The target is ribosomal RNA small subunit methyltransferase E from Lactobacillaceae.

Target sequence: MQHYFTDNTLGLNETFLMSDDIAHHFISVLRSNNGDKFEIVDSNHKLFIAEVIDKDSSEAKVIEIKNNSVELPVDVTIICGLPKKDKSELIVQKATELGVDHIIFLQTAWSIAQWKNNKASKKINRLSKIVRSAAEQSHRNKIPDVKYLDSINDLLKESYDHKLIAYEESAKKGEKADLINSLNNTKPADSIAAFFGPEGGISPDEVSKLKANGYKTCGLGPRILRTETAPLYFLSSISMWFDLLK

Starting minibinder: MITKEDIEEKVAKNPHDVFELFRWHGFGFKESMTDVLDKVDDMVDNGASKEDIVEVIEEYVKEQGMM

Backbone model:
Amino acid sequence: MQHYFTDNTLGLNETFLMSDDIAHHFISVLRSNNGDKFEIVDSNHKLFIAEVIDKDSSEAKVIEIKNNSVELPVDVTIICGLPKKDKSELIVQKATELGVDHIIFLQTAWSIAQWKNNKASKKINRLSKIVRSAAEQSHRNKIPDVKYLDSINDLLKESYDHKLIAYEESAKKGEKADLINSLNNTKPADSIAAFFGPEGGISPDEVSKLKANGYKTCGLGPRILRTETAPLYFLSSISMWFDLLK
Amino acid sequence: MITKEDIEEKVAKNPHDVFELFRWHGFGFKESMTDVLDKVDDMVDNGASKEDIVEVIEEYVKEQGMM
């Protein structure tokens, strides 16, 4: 069943007009007819089943309320130093599939890529559309947000219940346990964030600054992970912990 | 499928938003798109003709079997 999002609130038995975007995809591209059904998520993240009433006027009706949520019980942020060519698109697509809530791209001291002001807004616009498409395909109850921060100082204004740094030198035995300990201590509705360096890595000064602001270093296993892999490993670990073990 | 006319219309309206053309025709993001998306953005920023931009997108669309 196709899965869409609306910025409006919906209620059972409500008749509504499909947005131009939904109607084009469902009616024109997929050639759906009167009586055909789709999933729609409203502005309150509530999932409904809707039925096409009149394809020519884009009219649909809410016929069922779905009480199921596929969302993680915790609020998950990944913070990525600007990756090289083509990786930001992959990261946001796959992170969305894995249940992320917030994606932050951050200009760091050792990132090779730079998103100057004009390029940053264009890039975020493209990434947000990729995220929306991935949320539809994975049947999410919400669309993750994507944003760009110019400096680590702007990141430090953000507040999270649990804060991690994925840092290669944290592969020491004690620091490997910090991910597990953080997950053990994370309660429903808590927020958890992890920082991942760009291809050039996280500078020691950046690590010190993050640690001074409550971030704990952790390792992501014994092998070096590429920039696009590390955040996906983290999200998979969270999903395994909360969806499968709990 | 994407026609040449679809590409021309998109380039005329907003050449910086080519991923929307793919999404509008039912295609999700693929890693192969990154090169064409970035090339078109650079071409637009450098004042390339609309005809040259359309040709680049059309070549990709044909190569991927989207026409």

All structures and binding outcomes here are computed predictions, not measurements.

## Round 1: Phe29

The binder takes tryptophan in place of Phe29, a loop residue lying against the target's Glu89, Gln93 and Ile130. Predicted binding is stronger than that of the starting design, and this variant becomes the running best. Trp29 keeps those contacts and a backbone hydrogen bond to target Gln93, and also reaches target Leu90. The larger ring probably fills this patch better.

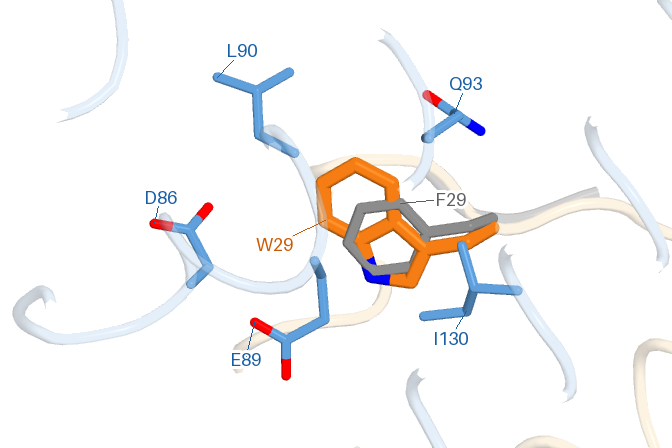
Tryptophan (orange) in place of Phe29 (gray), with target Glu89, Leu90, Gln93 and Ile130 (blue). The close-ups each come from a single predicted structure, whose polar contacts are dashed; the text goes by what most predictions agree on, which may be fewer bonds.

## Round 2: Arg23 and Leu37

Tyrosine replaces the binder's Arg23, which forms a salt bridge from helix 2 to target Asp21. Methionine replaces Leu37, which meets target Arg126 from helix 3. In silico, affinity improves, and both replacements carry forward.

Tyr23 trades the bridge for packing against target Ser133 and Glu136 and a hydrogen bond to the latter, while Met37 stays on target Arg126. Binder Asp17 gains packing on target Lys129, and binder Glu20 no longer sits near the like charge of target Asp21. Closer packing and less repulsion may both help, but neither replacement is tested alone.

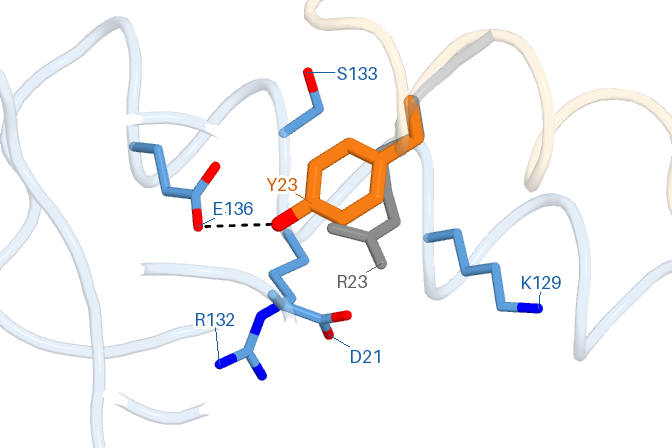
Tyrosine in place of Arg23, with target Asp21, Ser133 and Glu136.

## Round 3: Asp17 and Trp29

Glutamate replaces the binder's loop residue Asp17, which pairs with target Lys129 and hydrogen-bonds to target Asn125. Leucine replaces Trp29 at the target's Leu90 and Ile130. So changed, the binder will likely bind far worse than the running best. No reliable pose emerges; losing the broad ring and lengthening the acid are both possible causes.

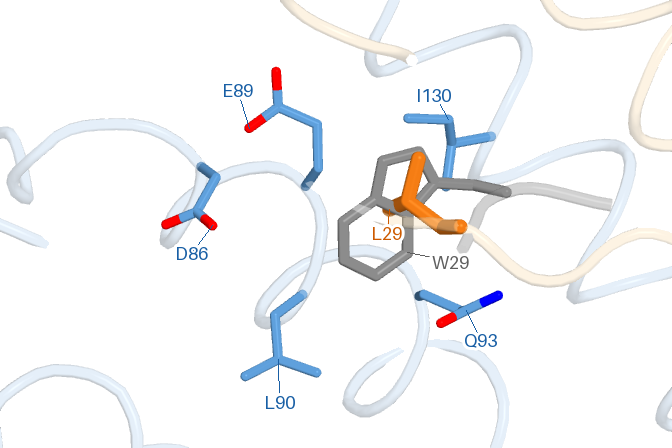
Leucine in place of Trp29, with target Glu89, Leu90, Gln93 and Ile130.

## Round 4: Phe19

Helix 2 receives valine in place of Phe19, whose ring rests on target Lys129, Ile130 and Ser133. Predicted binding drops sharply. Val19 loses Ser133 and the binder shifts, making new contacts elsewhere but separating its Tyr23 from target Glu136. A short, branched side chain may be unable to seat the helix in the same way.

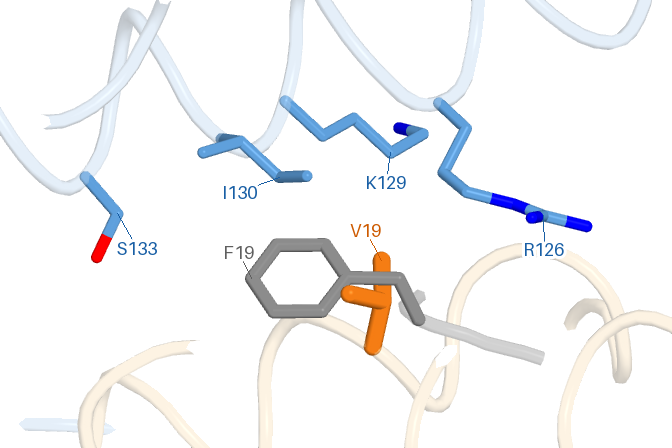
Valine in place of Phe19, with target Lys129, Ile130 and Ser133.

## Round 5: Glu20 and Tyr23

In helix 2, isoleucine replaces Glu20, a salt-bridge partner of target Lys129, and phenylalanine replaces Tyr23, which hydrogen-bonds to target Glu136. Together they destabilize the modelled complex. Ile20 finds no lasting partner, Phe23 lies on target Ile130 and Ser133, and the binder settles differently. Removing the carboxylate and hydroxyl plausibly explains the decline, though their shares are unknown.

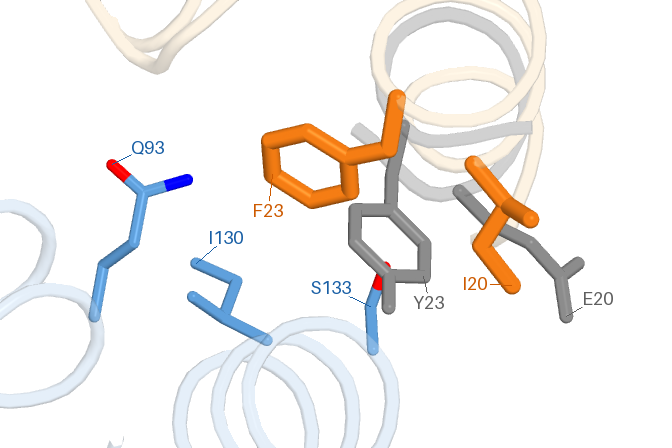
Isoleucine in place of Glu20 and phenylalanine in place of Tyr23, with the old binder overlaid on the new pose near target Gln93, Ile130 and Ser133.

## Round 6: His16 and Asp17

A binder loop takes phenylalanine in place of His16, hydrogen-bonded to target Lys122, and leucine in place of Asp17, paired with target Lys129. This variant's computed binding is far weaker than that of the running best. Its placement is too uncertain to read contacts, but nonpolar side chains are probably poor partners for these lysines.

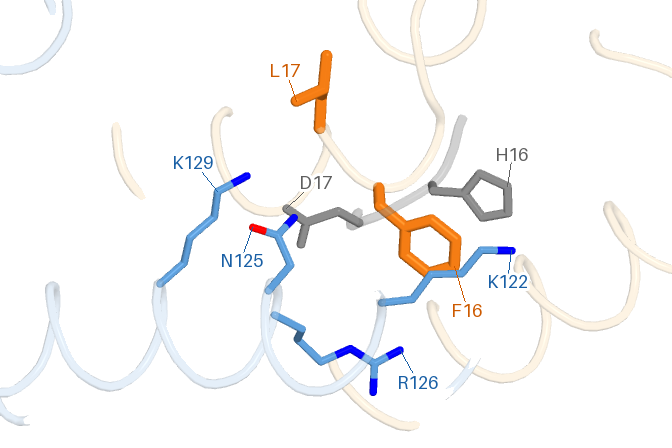
Phenylalanine in place of His16 and leucine in place of Asp17, overlaid on the earlier pose near target Lys122, Asn125 and Lys129.

## Round 7: Trp24

Methionine replaces Trp24 of helix 2, which covers target Asp20, Asp21 and His24 and hydrogen-bonds to that histidine. In silico, affinity is about level with the running best, so tryptophan stays. Met24 loses Asp20 and the hydrogen bonds but still meets Asp21 and His24, suggesting that partial coverage suffices.

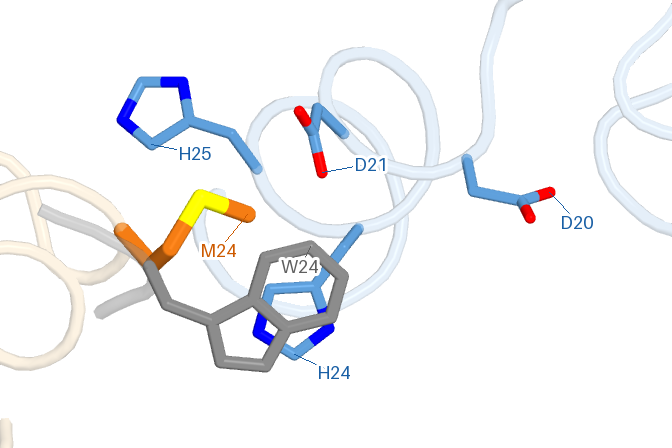
Methionine in place of Trp24, with target Asp20, Asp21 and His24.

## Round 8: Trp29

Arginine replaces the binder's Trp29, which spans target Glu89, Leu90, Gln93 and Ile130. Given arginine, the binder is expected to bind far worse, and it cannot be placed with confidence. Despite the nearby glutamate, this patch seems to favor a broad aromatic face over a flexible, charged chain.

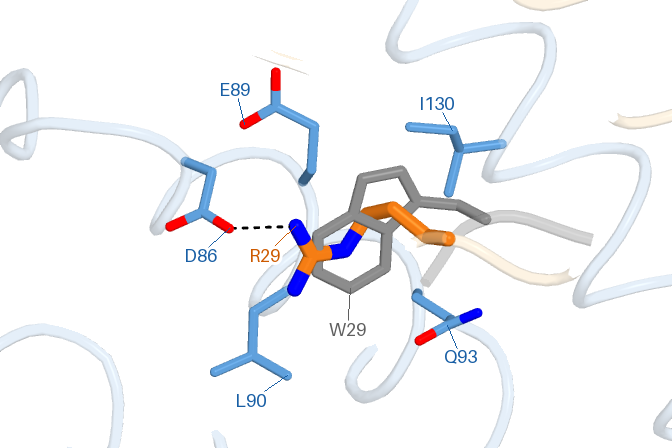
Arginine in place of Trp29, with target Glu89, Leu90, Gln93 and Ile130.

## Round 9: Phe19 and Gly28

Tyrosine replaces the binder's Phe19, seated on target Lys129, Ile130 and Ser133, and proline replaces Gly28, a loop residue that grazes Ser133. Modelled binding falls steeply. Tyr19 exchanges Ser133 for target Arg126, while Pro28 remains peripheral. Packing is lost between binder Tyr23 and target Glu136, and between binder Trp24 and target Asp20. The added hydroxyl may fit poorly, or proline may strain the loop.

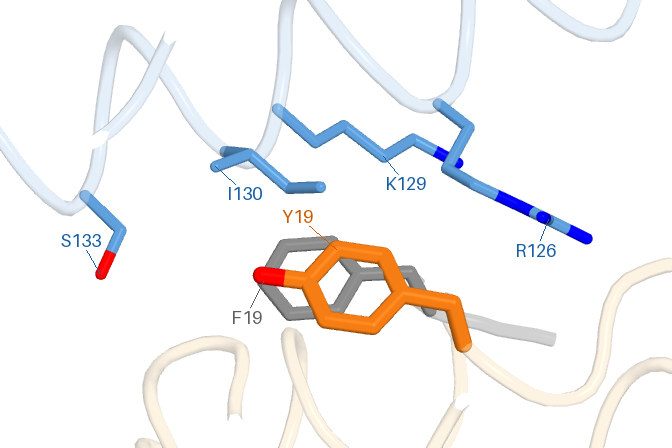
Tyrosine in place of Phe19, with target Arg126, Lys129, Ile130 and Ser133.

## Round 10: His25 and Gly28

Phenylalanine replaces His25 of helix 2, which only brushes target His24 and Val29, and serine replaces the binder's Gly28 beside target Ser133. The pair stabilizes the predicted complex and joins the running best. Phe25 now packs against His24 and Val29, while Ser28 skims target Gln93, Ser133 and Gln137. The new nonpolar packing is a plausible reason, although serine may contribute.

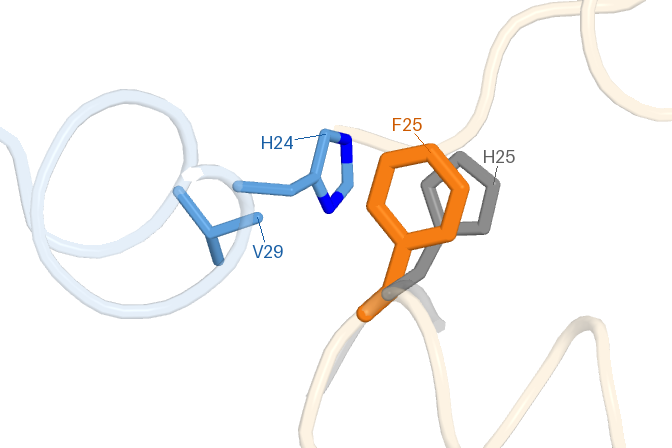
Phenylalanine in place of His25, with target His24 and Val29.

## Round 11: Trp24 and Lys39

Leucine replaces the binder's Trp24 over target Asp20, Asp21 and His24, and arginine replaces Lys39, a helix 3 residue with no regular target partner. Predicted binding is on par with that of the running best, and neither replacement is kept. Leu24 retains Asp21 and a backbone hydrogen bond to His24, Arg39 remains unengaged, and binder Glu20 loses its bridge to target Lys129. The large ring at position 24 again appears dispensable.

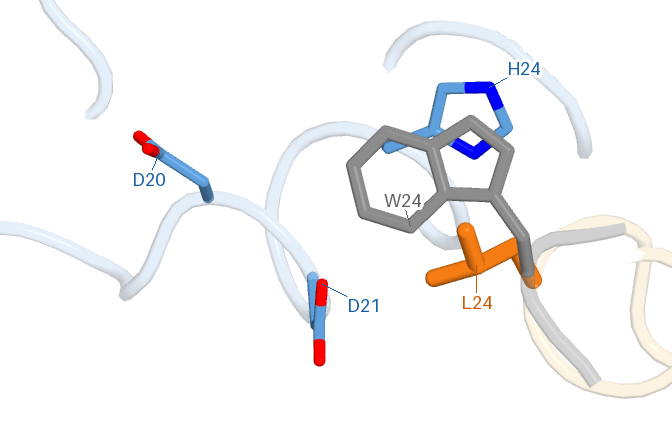
Leucine in place of Trp24, with target Asp20, Asp21 and His24.

## Round 12: Asp17 and Asp41

Glutamines replace the binder's Asp17 and, in helix 3, Asp41, which form salt bridges to target Lys129 and Arg126 respectively. Computed affinity declines greatly relative to the running best, with no dependable pose. Neutral amides probably cannot stand in for acids against this basic surface, though either replacement could dominate.

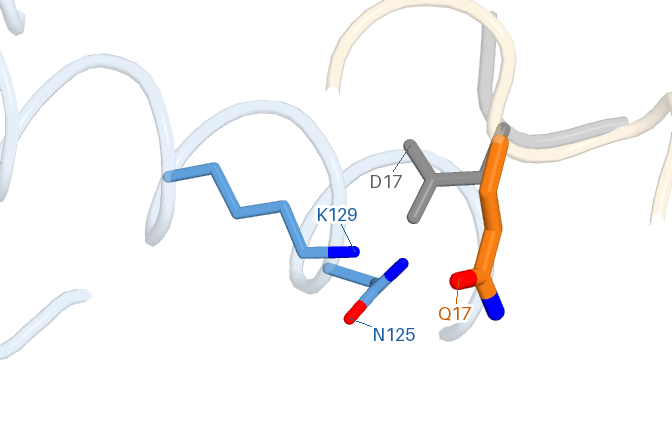
Glutamine in place of Asp17, overlaid on the earlier pose near target Asn125 and Lys129.

## Round 13: Lys10 and Lys50

Glutamine replaces Lys10 in binder helix 1, and aspartate replaces Lys50 in helix 4; neither lysine consistently touches the target. With these, the binder is predicted to bind much as before, and the running best stands. The new residues also stay out of contact, which likely explains the indifference to charge.

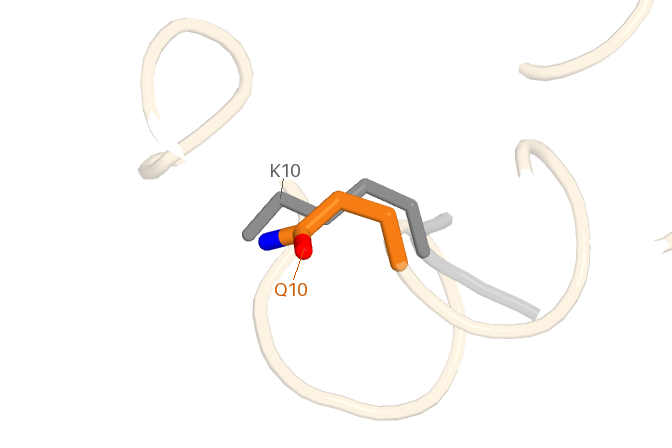
Glutamine in place of Lys10, with no target residue near enough to draw.

## Round 14: Asp17 and Asp38

Alanine replaces the binder's Asp17, bridged to target Lys129, and glycine replaces Asp38 of helix 3, bridged to target Arg126. Predicted binding drops heavily, and no trustworthy arrangement is found. Lost charge pairing is again a likely cause, and glycine may also loosen the helix.

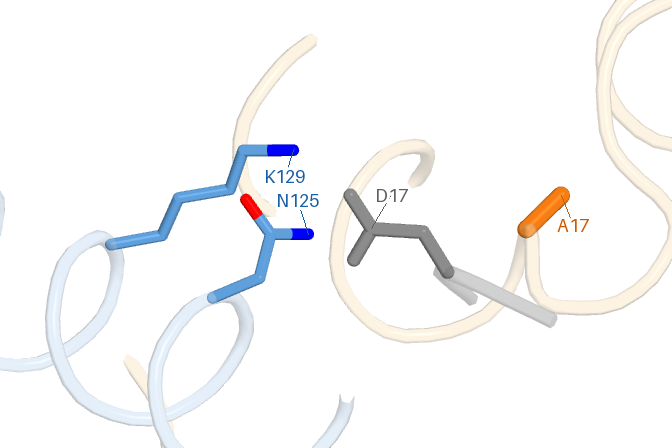
Alanine in place of Asp17, overlaid on the earlier pose near target Asn125 and Lys129.

## Round 15: Gly26

The loop after helix 2 takes leucine in place of Gly26, which makes only glancing contact with target His25. The replacement severely destabilizes the modelled complex, leaving its pose unresolved. So slight a contact does not explain this; the turn may need glycine's small size or backbone freedom.

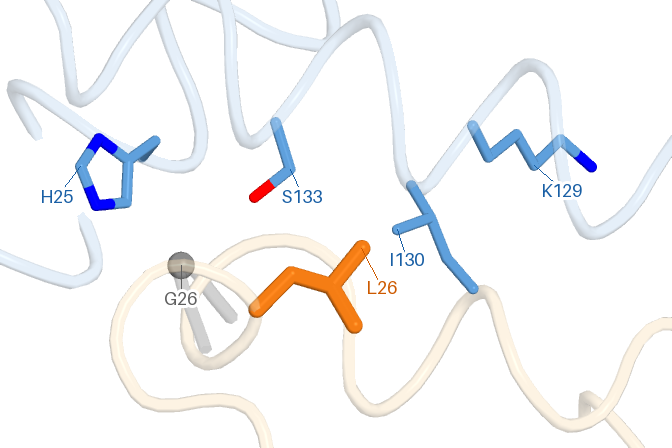
Leucine in place of Gly26, overlaid on the earlier pose near target His25, Lys129, Ile130 and Ser133.

## The design and its interface

The best design overall comes from round 10 and is predicted to bind far better than the start, with a confidently modelled interface. It carries Tyr23, Phe25, Ser28, Trp29 and Met37.

Final sequence: MITKEDIEEKVAKNPHDVFELFYWFGFSWKESMTDVMDKVDDMVDNGASKEDIVEVIEEYVKEQGMM

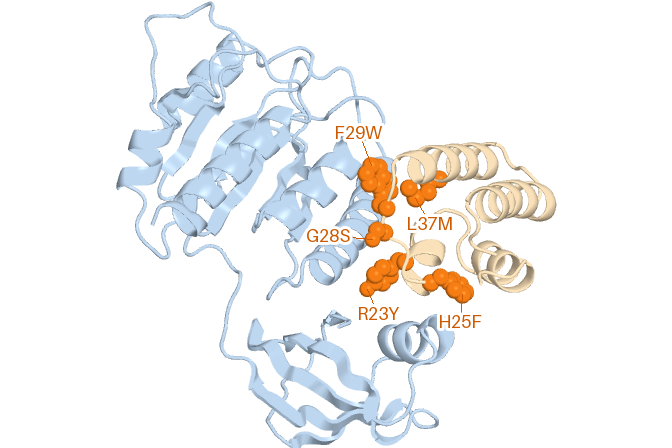
The final complex, with the target pale blue, the binder pale orange and side chains that differ from the start as orange spheres.

The predictions favor aromatic side chains along binder helix 2 and the following loop. The clearest cases are Trp29, against target Glu89, Leu90, Gln93 and Ile130, and Phe19, against target Lys129 and Ile130. Tyr23, hydrogen-bonded to target Arg132 and Glu136, and Phe25, against target His24 and Val29, are supported only through paired replacements.

They also favor acids facing the target's basic helix: binder Asp17 and Glu20 meet Lys129, Asp38 and Asp41 meet Arg126, and Asp45 meets Lys122. Every variant lacking Asp17 fares far worse, though each carries another replacement too.

Binder position 24 tolerates methionine or leucine, and positions 10, 39 and 50 appear permissive. The predictions argue against valine at 19, arginine at 29 and bulk at Gly26. Less certainly, they also disfavor leucine at 29, tyrosine at 19 together with proline at 28, and removing the acids that face the target's lysines and arginine.